Client: The site on this PqqD family protein from Algihabitans albus mixes greasy helical surface with charged side chains and exposed loop backbone. How does a nanobody cover the one while satisfying the others?

The target is: MKGRPRYVRNPEVVLTTVGGQFVLVLEAGARSYSLDPIASGIWRLLETPACSAEIFEALADAFPDEPPDQIAEDSAAVLGDLMAAGLVREA

The starting nanobody is: QVQLVESGGGLVQAGGSLRLSCAASRSDSSIYLMGWYRQAPGKQRELVADIVGGSLTHYADSVKGRFTIARDNAKNTAYLQMNSLKPEDTAVYYCNAALGINSRDSLWGQGTQVTVSS

Here is the predicted structure of the unmutated complex.
């Protein structure tokens, strides 16, 4: 596992619902991120630490009717967004 | 054009079980997330459980260990098995689905009443 970053949830993030949609909240509500299905899937997979290969494989398995390279591309973009927003960290 | 149809609600004694179903009546499009919310009188609608794709589940703390969500992707149908029901589970249960893989918009069913008597 050396050289492959594992990702974890930022423990300060709160998961909540607004109008029936999941939202991740940081800084006491100053920043928020609405979860689409890919983001929801990533967040659930990170209940335990995981590397990007594990995340992308699990999402591709969850959406077997979608092209797996499209799932990987979409998932990488969403993971990058979650990292940039401080919602997910490298372990 | 897609509609969600819930079934399986009803009246049950505390400790009993019910199984809810939610089916897309016509599905020309993929459904990427399905689940249930519930609303008791005087309370806000709250998440009960959902499933991303065919396998990635989430449960409210109040139902963990008692409720199980599963999905038959071939039929675009989700099932909520509700065991060990309590009077506090009494609510209208609404099916919810996301039609786009990157969409935050959702589609709602009309709701089915679950009543748990003591």
């Amino acid at each position: 596992m050396k050289g492959r970053p594992r990702y974890v949830r930022n423990p300060e993030v709160v998961l909540t619902t607004v109008g029936g949609q999941f939202v991740l909240v940081l800084e006491a509500g100053a920043r928020s991120y609405s979860l689409d299905p890919i983001a929801s899937g990533i967040w659930r997979l990170l209940e335990t630490p995981a590397c990007s290969a594990e995340i992308f494989e699990a999402l591709a398995d969850a959406f077997p009717d979608e092209p797996p390279d499209q799932i990987a591309e979409d998932s990488a973009a969403v993971l990058g967004d979650l990292m940039a927003a401080g919602l997910v960290r490298e372990a | 054009q897609v509609q969600l149809v819930e079934s399986g609600g009803g009246l049950v004694q505390a400790g009993g079980s019910l199984r809810l179903s939610c089916a897309a009546s016509r599905s020309d499009s993929s459904i990427y997330l399905m689940g249930w919310y519930r609303q008791a009188p005087g309370k806000q609608r709250e998440l009960v459980a959902d499933i991303v794709g065919g396998s990635l589940t989430h449960y409210a703390d109040s139902v963990k260990g008692r409720f199980t969500i599963a999905r038959d992707n071939a039929k675009n149908t989700a099932y909520l098995q509700m065991n060990s029901l309590k009077p506090e589970d009494t609510a209208v249960y609404y099916c919810n689905a996301a039609l786009g893989i990157n969409s935050r918009d959702s589609l709602w069913g009309q709701g089915t009443q679950v009543t748990v008597s003591s």

Consultant: Each candidate carries mutations in the nanobody and is compared with the incumbent, the best design so far. All structures, and all verdicts on whether binding rises, falls or holds, come from computation rather than measurement. Numbering runs sequentially along each chain, without an antibody scheme.

Client: Take I to V at position 51 with G to L at position 53, in CDR2. I51 only grazes the target's R44, and G53 its A62 and F63.

Consultant: This is a far poorer predicted binder, with no reliable docked arrangement. Leucine may not fit where glycine sits, though the two mutations cannot be separated.

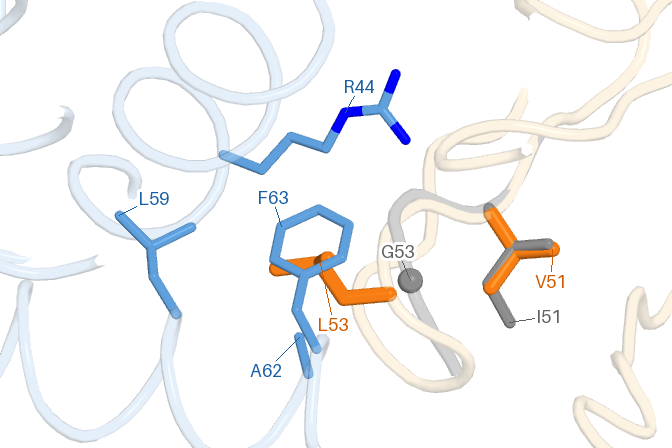
G to L at position 53 and I to V at position 51, overlaid on the earlier pose near target R44, A62 and F63, with old side chains gray, new ones orange and target residues blue. The close-ups each come from a single predicted structure, whose polar contacts are dashed; the description keeps to bonds found in a majority of the models.

Client: What about L to I at position 56? This CDR2 leucine rests on the target's G41, L45 and A62, and makes a backbone hydrogen bond with R44.

Consultant: The modelled interaction gets stronger, making this the incumbent. Isoleucine loses the hydrogen bond but keeps the packing and extends it to R44 and L59. Its branched shape may suit this largely nonpolar helical patch here.

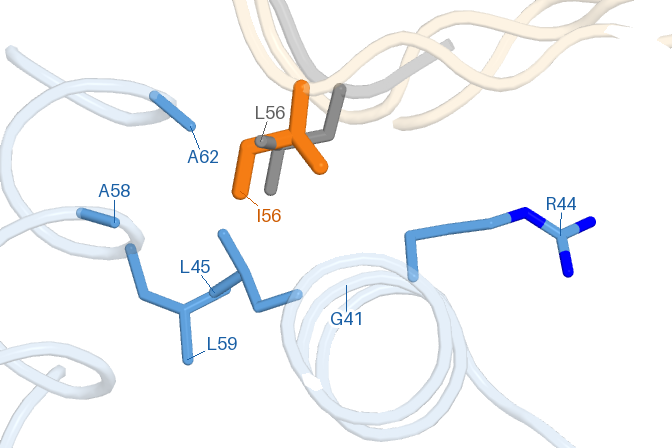
L to I at position 56, among target G41, R44, L45, L59 and A62.

Client: Then I to T at position 56, with I to L at position 101? I56 covers that patch, while I101 in CDR3 lies against target I38, F63 and E66.

Consultant: The pair is expected to hurt badly, and no convincing complex forms. Threonine brings a hydroxyl to a greasy surface and leucine moves a branch point; either could be responsible.

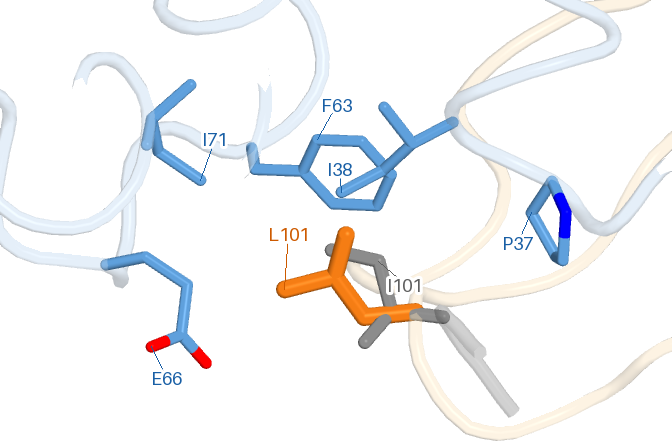
I to L at position 101, near target I38, F63 and E66.

Client: And I to M at position 56 alone, replacing the same helix contacts?

Consultant: The modelled interaction becomes much weaker, with no dependable pose, so I56 stays. Being hydrophobic seems insufficient here: a flexible, unbranched chain may fill the patch poorly.

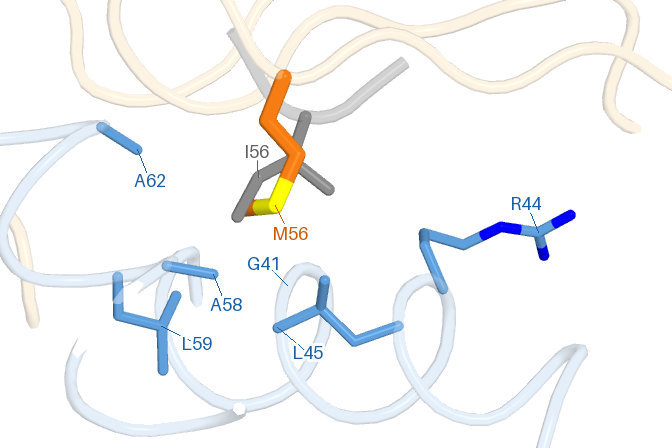
I to M at position 56, beside target G41, L45, L59 and A62.

Client: How does G to S at position 100 fare? That CDR3 glycine just brushes the target's P37.

Consultant: It is a much poorer predicted binder and finds no settled placement. The contacts don't explain why. Perhaps the loop needs a backbone shape that glycine adopts more easily.

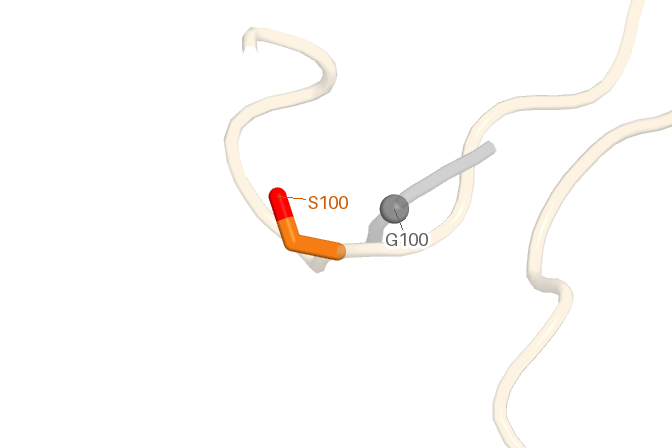
G to S at position 100, with no target residue near enough to draw.

Client: Consider H to W at position 58 and I to Y at position 101. H58 in CDR2 leans on target R44, and I101 on I38, F63 and E66.

Consultant: Together they are expected to hurt. W58 still meets R44. Y101 keeps the old contacts, reaches I71, and hydrogen-bonds to D74 and the I38 backbone. Elsewhere, the nanobody's Y37 leaves target F22, and its D105 loses a hydrogen bond to Q21. The larger rings may gain locally while unsettling the rest.

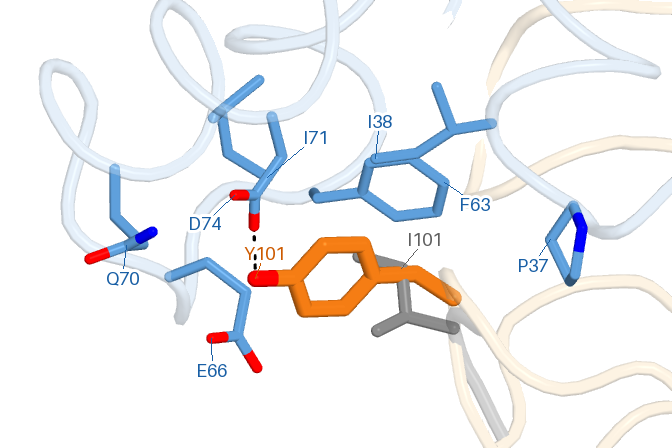
I to Y at position 101, among target I38, F63, E66, I71 and D74.

Client: Suppose we combine L to Q at position 33, A to H at position 98 and N to R at position 102. L33 in CDR1 skims target F22, P37 and S40. In CDR3, A98 rests on P37, and N102 hardly reaches D36, P37 and D74.

Consultant: That is a far better predicted binder, and all three mutations carry forward. Q33 and H98 both sit against P37, and Q33 hydrogen-bonds to S40. R102 lies along I38 and forms salt bridges with D36 and D74. A long, positive side chain plausibly suits those acids, although this candidate cannot apportion the credit.

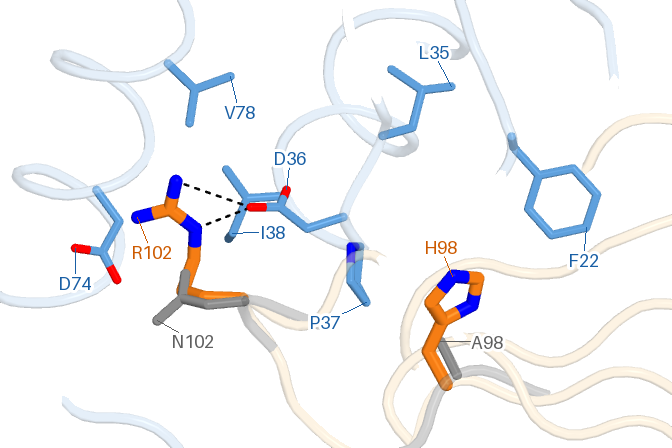
N to R at position 102 and A to H at position 98, near target D36, P37, I38 and D74.

Client: What of G to R at position 53, S to D at position 55 and R to S at position 104? G53 lightly touches target A62 and F63, and S55 grazes D61 and A62. R104 in CDR3 lies on S34 and D36.

Consultant: The modelled interaction weakens sharply, even though R53 meets F63 and forms a salt bridge with D65. D55 has no lasting contact, and S104 only skims its neighbours. Lost packing, an acid placed near target D61, or the missing glycine could each contribute.

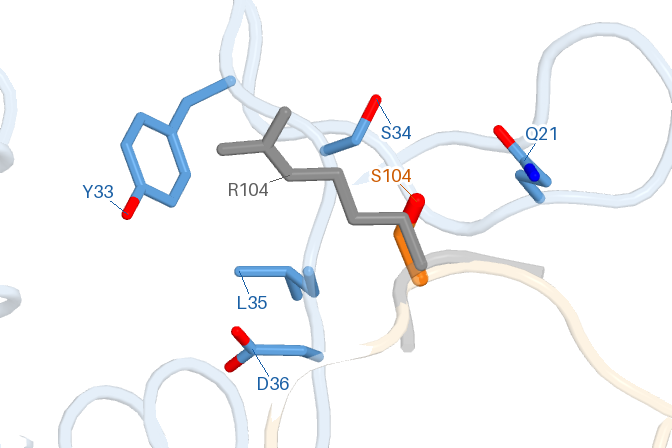
R to S at position 104, beside target Q21, S34, L35 and D36.

Client: And simply S to T at position 55, where serine grazes target D61 and A62?

Consultant: Predicted binding is about the same, so the incumbent stands. Threonine also brushes A58, but all its contacts remain slight, suggesting a peripheral position.

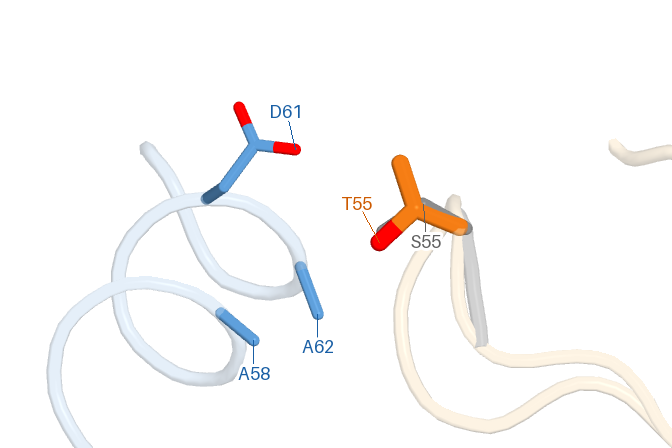
S to T at position 55, near target A58, D61 and A62.

Client: What happens with R to W at position 102? The arginine contacts target I38 and pairs with D36 and D74.

Consultant: This one is expected to hurt greatly. Tryptophan lies against I38, D74 and V78, but both salt bridges vanish. New contacts from the nanobody's H98 to target G20 and Q21 do not compensate. As a single mutation, it is good evidence that this spot favors positive charge over aromatic bulk.

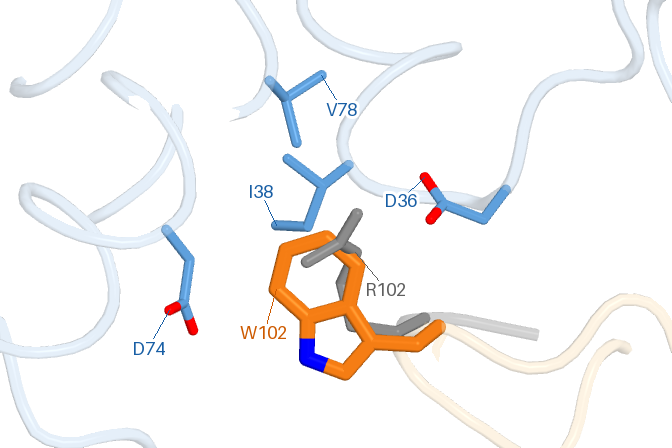
R to W at position 102, among target D36, I38, D74 and V78.

Client: Try V to F at position 52, H to W at position 58 and S to Q at position 106. V52 sits on target S40, G41 and F63, H58 on R44, and S106 hydrogen-bonds to the G20 backbone.

Consultant: A much poorer predicted binder results. F52 spreads to R44, L59 and A62, W58 moves to L15 and F22, and Q106 bonds to the G19 backbone instead. Meanwhile the nanobody's G54 loses its backbone bond to target A62, and two CDR1 contacts disappear. The added bulk may be prying the loops out of place.

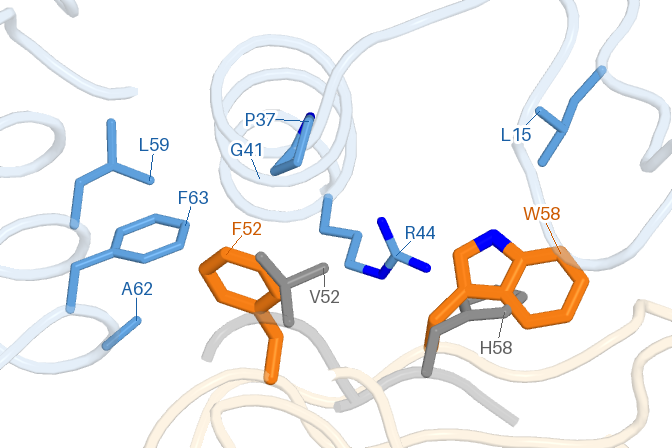
V to F at position 52 and H to W at position 58, near target L15, R44, L59 and F63.

Client: How about S to L at position 55, I to W at position 56 and R to T at position 104? S55 skims target D61 and A62, I56 covers G41, R44, L45 and A62, and R104 meets S34 and D36.

Consultant: The modelled interaction is essentially unchanged, and the incumbent remains. L55 settles on A62. W56 adds A58, L59 and a backbone hydrogen bond with R44, while T104 keeps the old contacts and bonds with Q21. The nanobody's G54 again loses its bond to A62, so gains and losses may cancel. In this company, position 56 accepts a large ring.

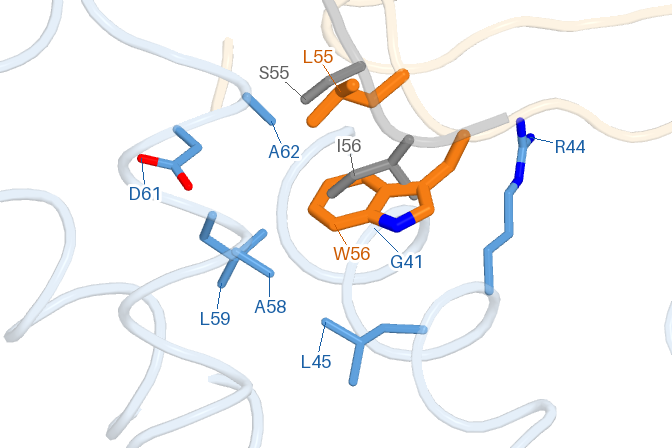
I to W at position 56 and S to L at position 55, by target R44, L45, A58, L59 and A62.

Client: And H to A at position 98, R to G at position 102 and R to N at position 104? These CDR3 residues respectively touch target P37, bridge D36 and D74, and rest on S34 and D36.

Consultant: The set is expected to hurt severely, and the pose shifts. A98 and G102 keep only faint contact, though N104 hydrogen-bonds with Q21 and the D36 backbone. Losing the salt bridges is a likely cause, consistent with the tryptophan result at 102.

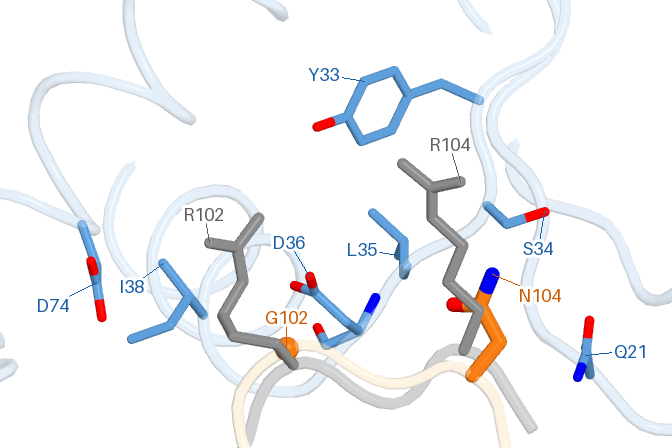
R to N at position 104 and R to G at position 102, near target Q21, S34, D36 and D74.

Client: Consider Y to V at position 32, G to K at position 53 and N to Y at position 96. Y32 in CDR1 lies on target P37, F63 and E66, hydrogen-bonding to E66. G53 grazes A62 and F63, and N96 has no regular contact.

Consultant: The modelled interaction is far weaker, without a credible pose. Every candidate replacing G53 has fared badly, which suggests a need for glycine, but each also carries other mutations.

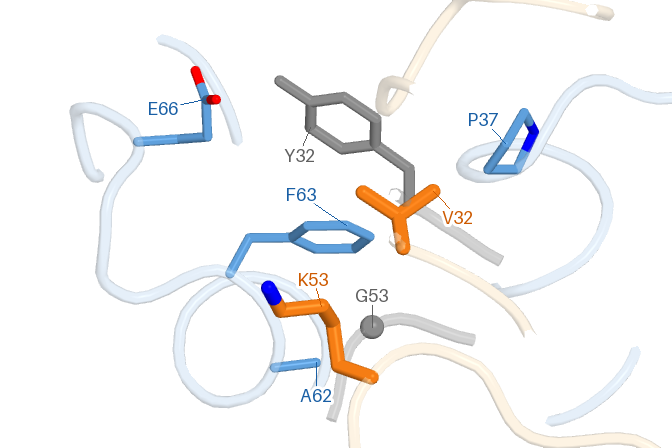
Y to V at position 32 and G to K at position 53, near target P37, A62, F63 and E66.

Client: What about Y to R at position 32 with I to L at position 56? Y32 has those same contacts, and I56 covers target G41, R44, L45 and A62.

Consultant: It is a better predicted binder and becomes the incumbent. R32 gives up P37, keeps F63 and forms a salt bridge with E66. L56 regains its backbone hydrogen bond with R44, and the nanobody's H98 bonds to the target's G20 backbone. Either mutation might drive the gain. Since isoleucine wins in the starting background, the preference at 56 may depend on its surroundings.

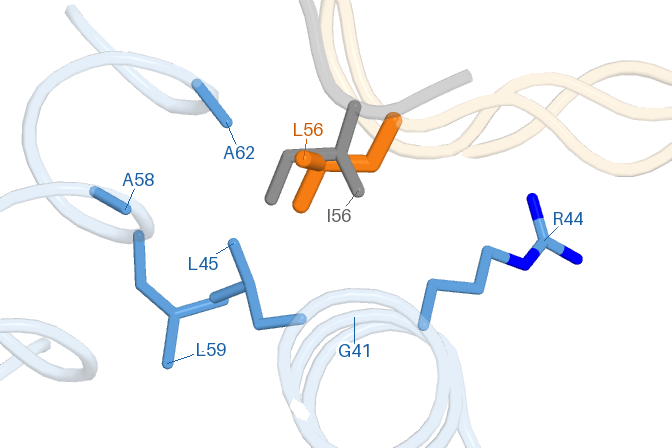
I to L at position 56, among target G41, R44, L45 and A62.

Client: Take I to F at position 51, V to P at position 52 and L to I at position 56. I51 brushes target R44, V52 rests on R44 and F63, and L56 covers its helical patch and bonds with R44.

Consultant: These are expected to hurt considerably, and the nanobody shifts on the target. F51 meets S40 and G41, P52 has no stable contact, and I56 keeps the packing without the hydrogen bond. The framework's Y37 and L47 lose target G20 and T17 respectively. Proline may distort CDR2, though it is not tested alone.

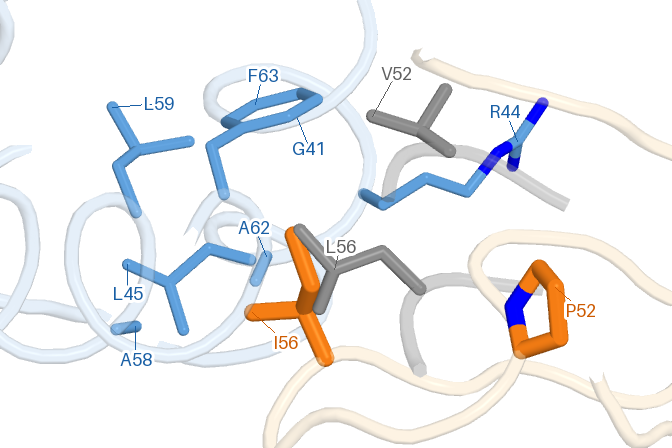
L to I at position 56 and V to P at position 52, near target G41, R44, L45 and F63.

Client: And R to V at position 32? The arginine touches target F63 and pairs with E66.

Consultant: The modelled interaction holds about level, so R32 stays. Valine lies on P37 and F63, perhaps trading the salt bridge for nonpolar packing. That bridge therefore looks dispensable, and valine alone is unlikely to explain the earlier collapse involving it.

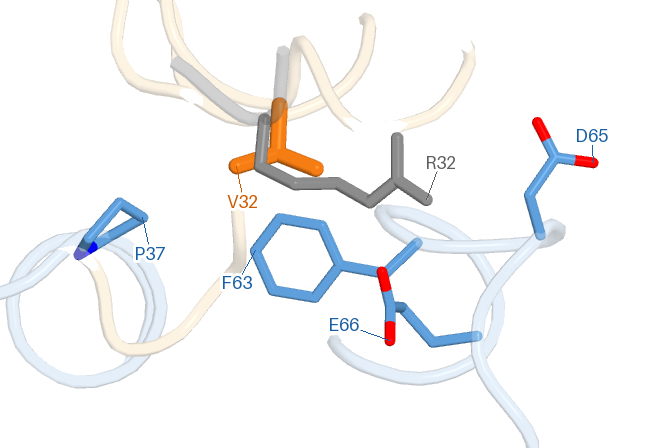
R to V at position 32, beside target P37, F63 and E66.

Client: Which design comes out best overall?

Consultant: The incumbent with R32, Q33, H98 and R102, and with position 56 back at leucine. It is a far better predicted binder than the start, with a confidently modelled interface.

Its sequence is: QVQLVESGGGLVQAGGSLRLSCAASRSDSSIRQMGWYRQAPGKQRELVADIVGGSLTHYADSVKGRFTIARDNAKNTAYLQMNSLKPEDTAVYYCNAHLGIRSRDSLWGQGTQVTVSS

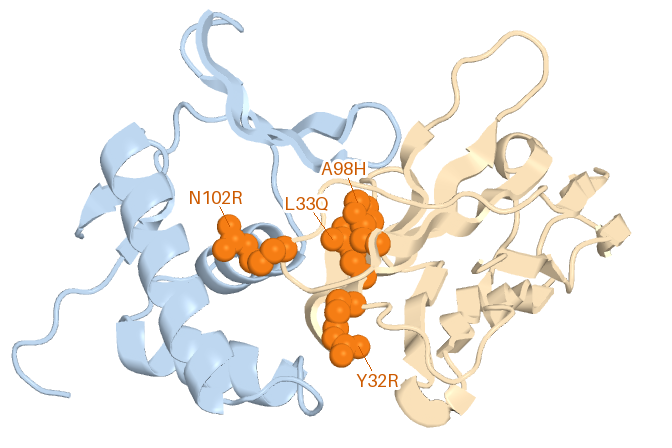
The whole final complex, with the target pale blue, the nanobody pale orange and side chains that differ from the start as orange spheres.

Client: So what does this target want from a binder?

Consultant: The predictions favor a long, positive side chain at 102, between the target's D36 and D74. They favor leucine or isoleucine at 56, against target G41, L45 and A62, with compact hydrophobic residues at 52 and 101 around target F63. Q33 and H98 cover target P37, though their separate worth is unknown. Position 32 accepts arginine or valine, and 55 tolerates modest change.

The best model also retains the nanobody's D50 salt bridge to target R44, its G54 backbone bond to A62, and framework packing from Y37, L47 and W108 on target T17, G19, G20 and F22, none of which is mutated directly.

The predictions argue against methionine at 56, serine in place of G100, and losing the charge at 102. Less certainly, because the mutations come in groups, they disfavor replacing G53, proline at 52, and larger rings at 52, 58 or 101, where new contacts can come at the cost of existing ones.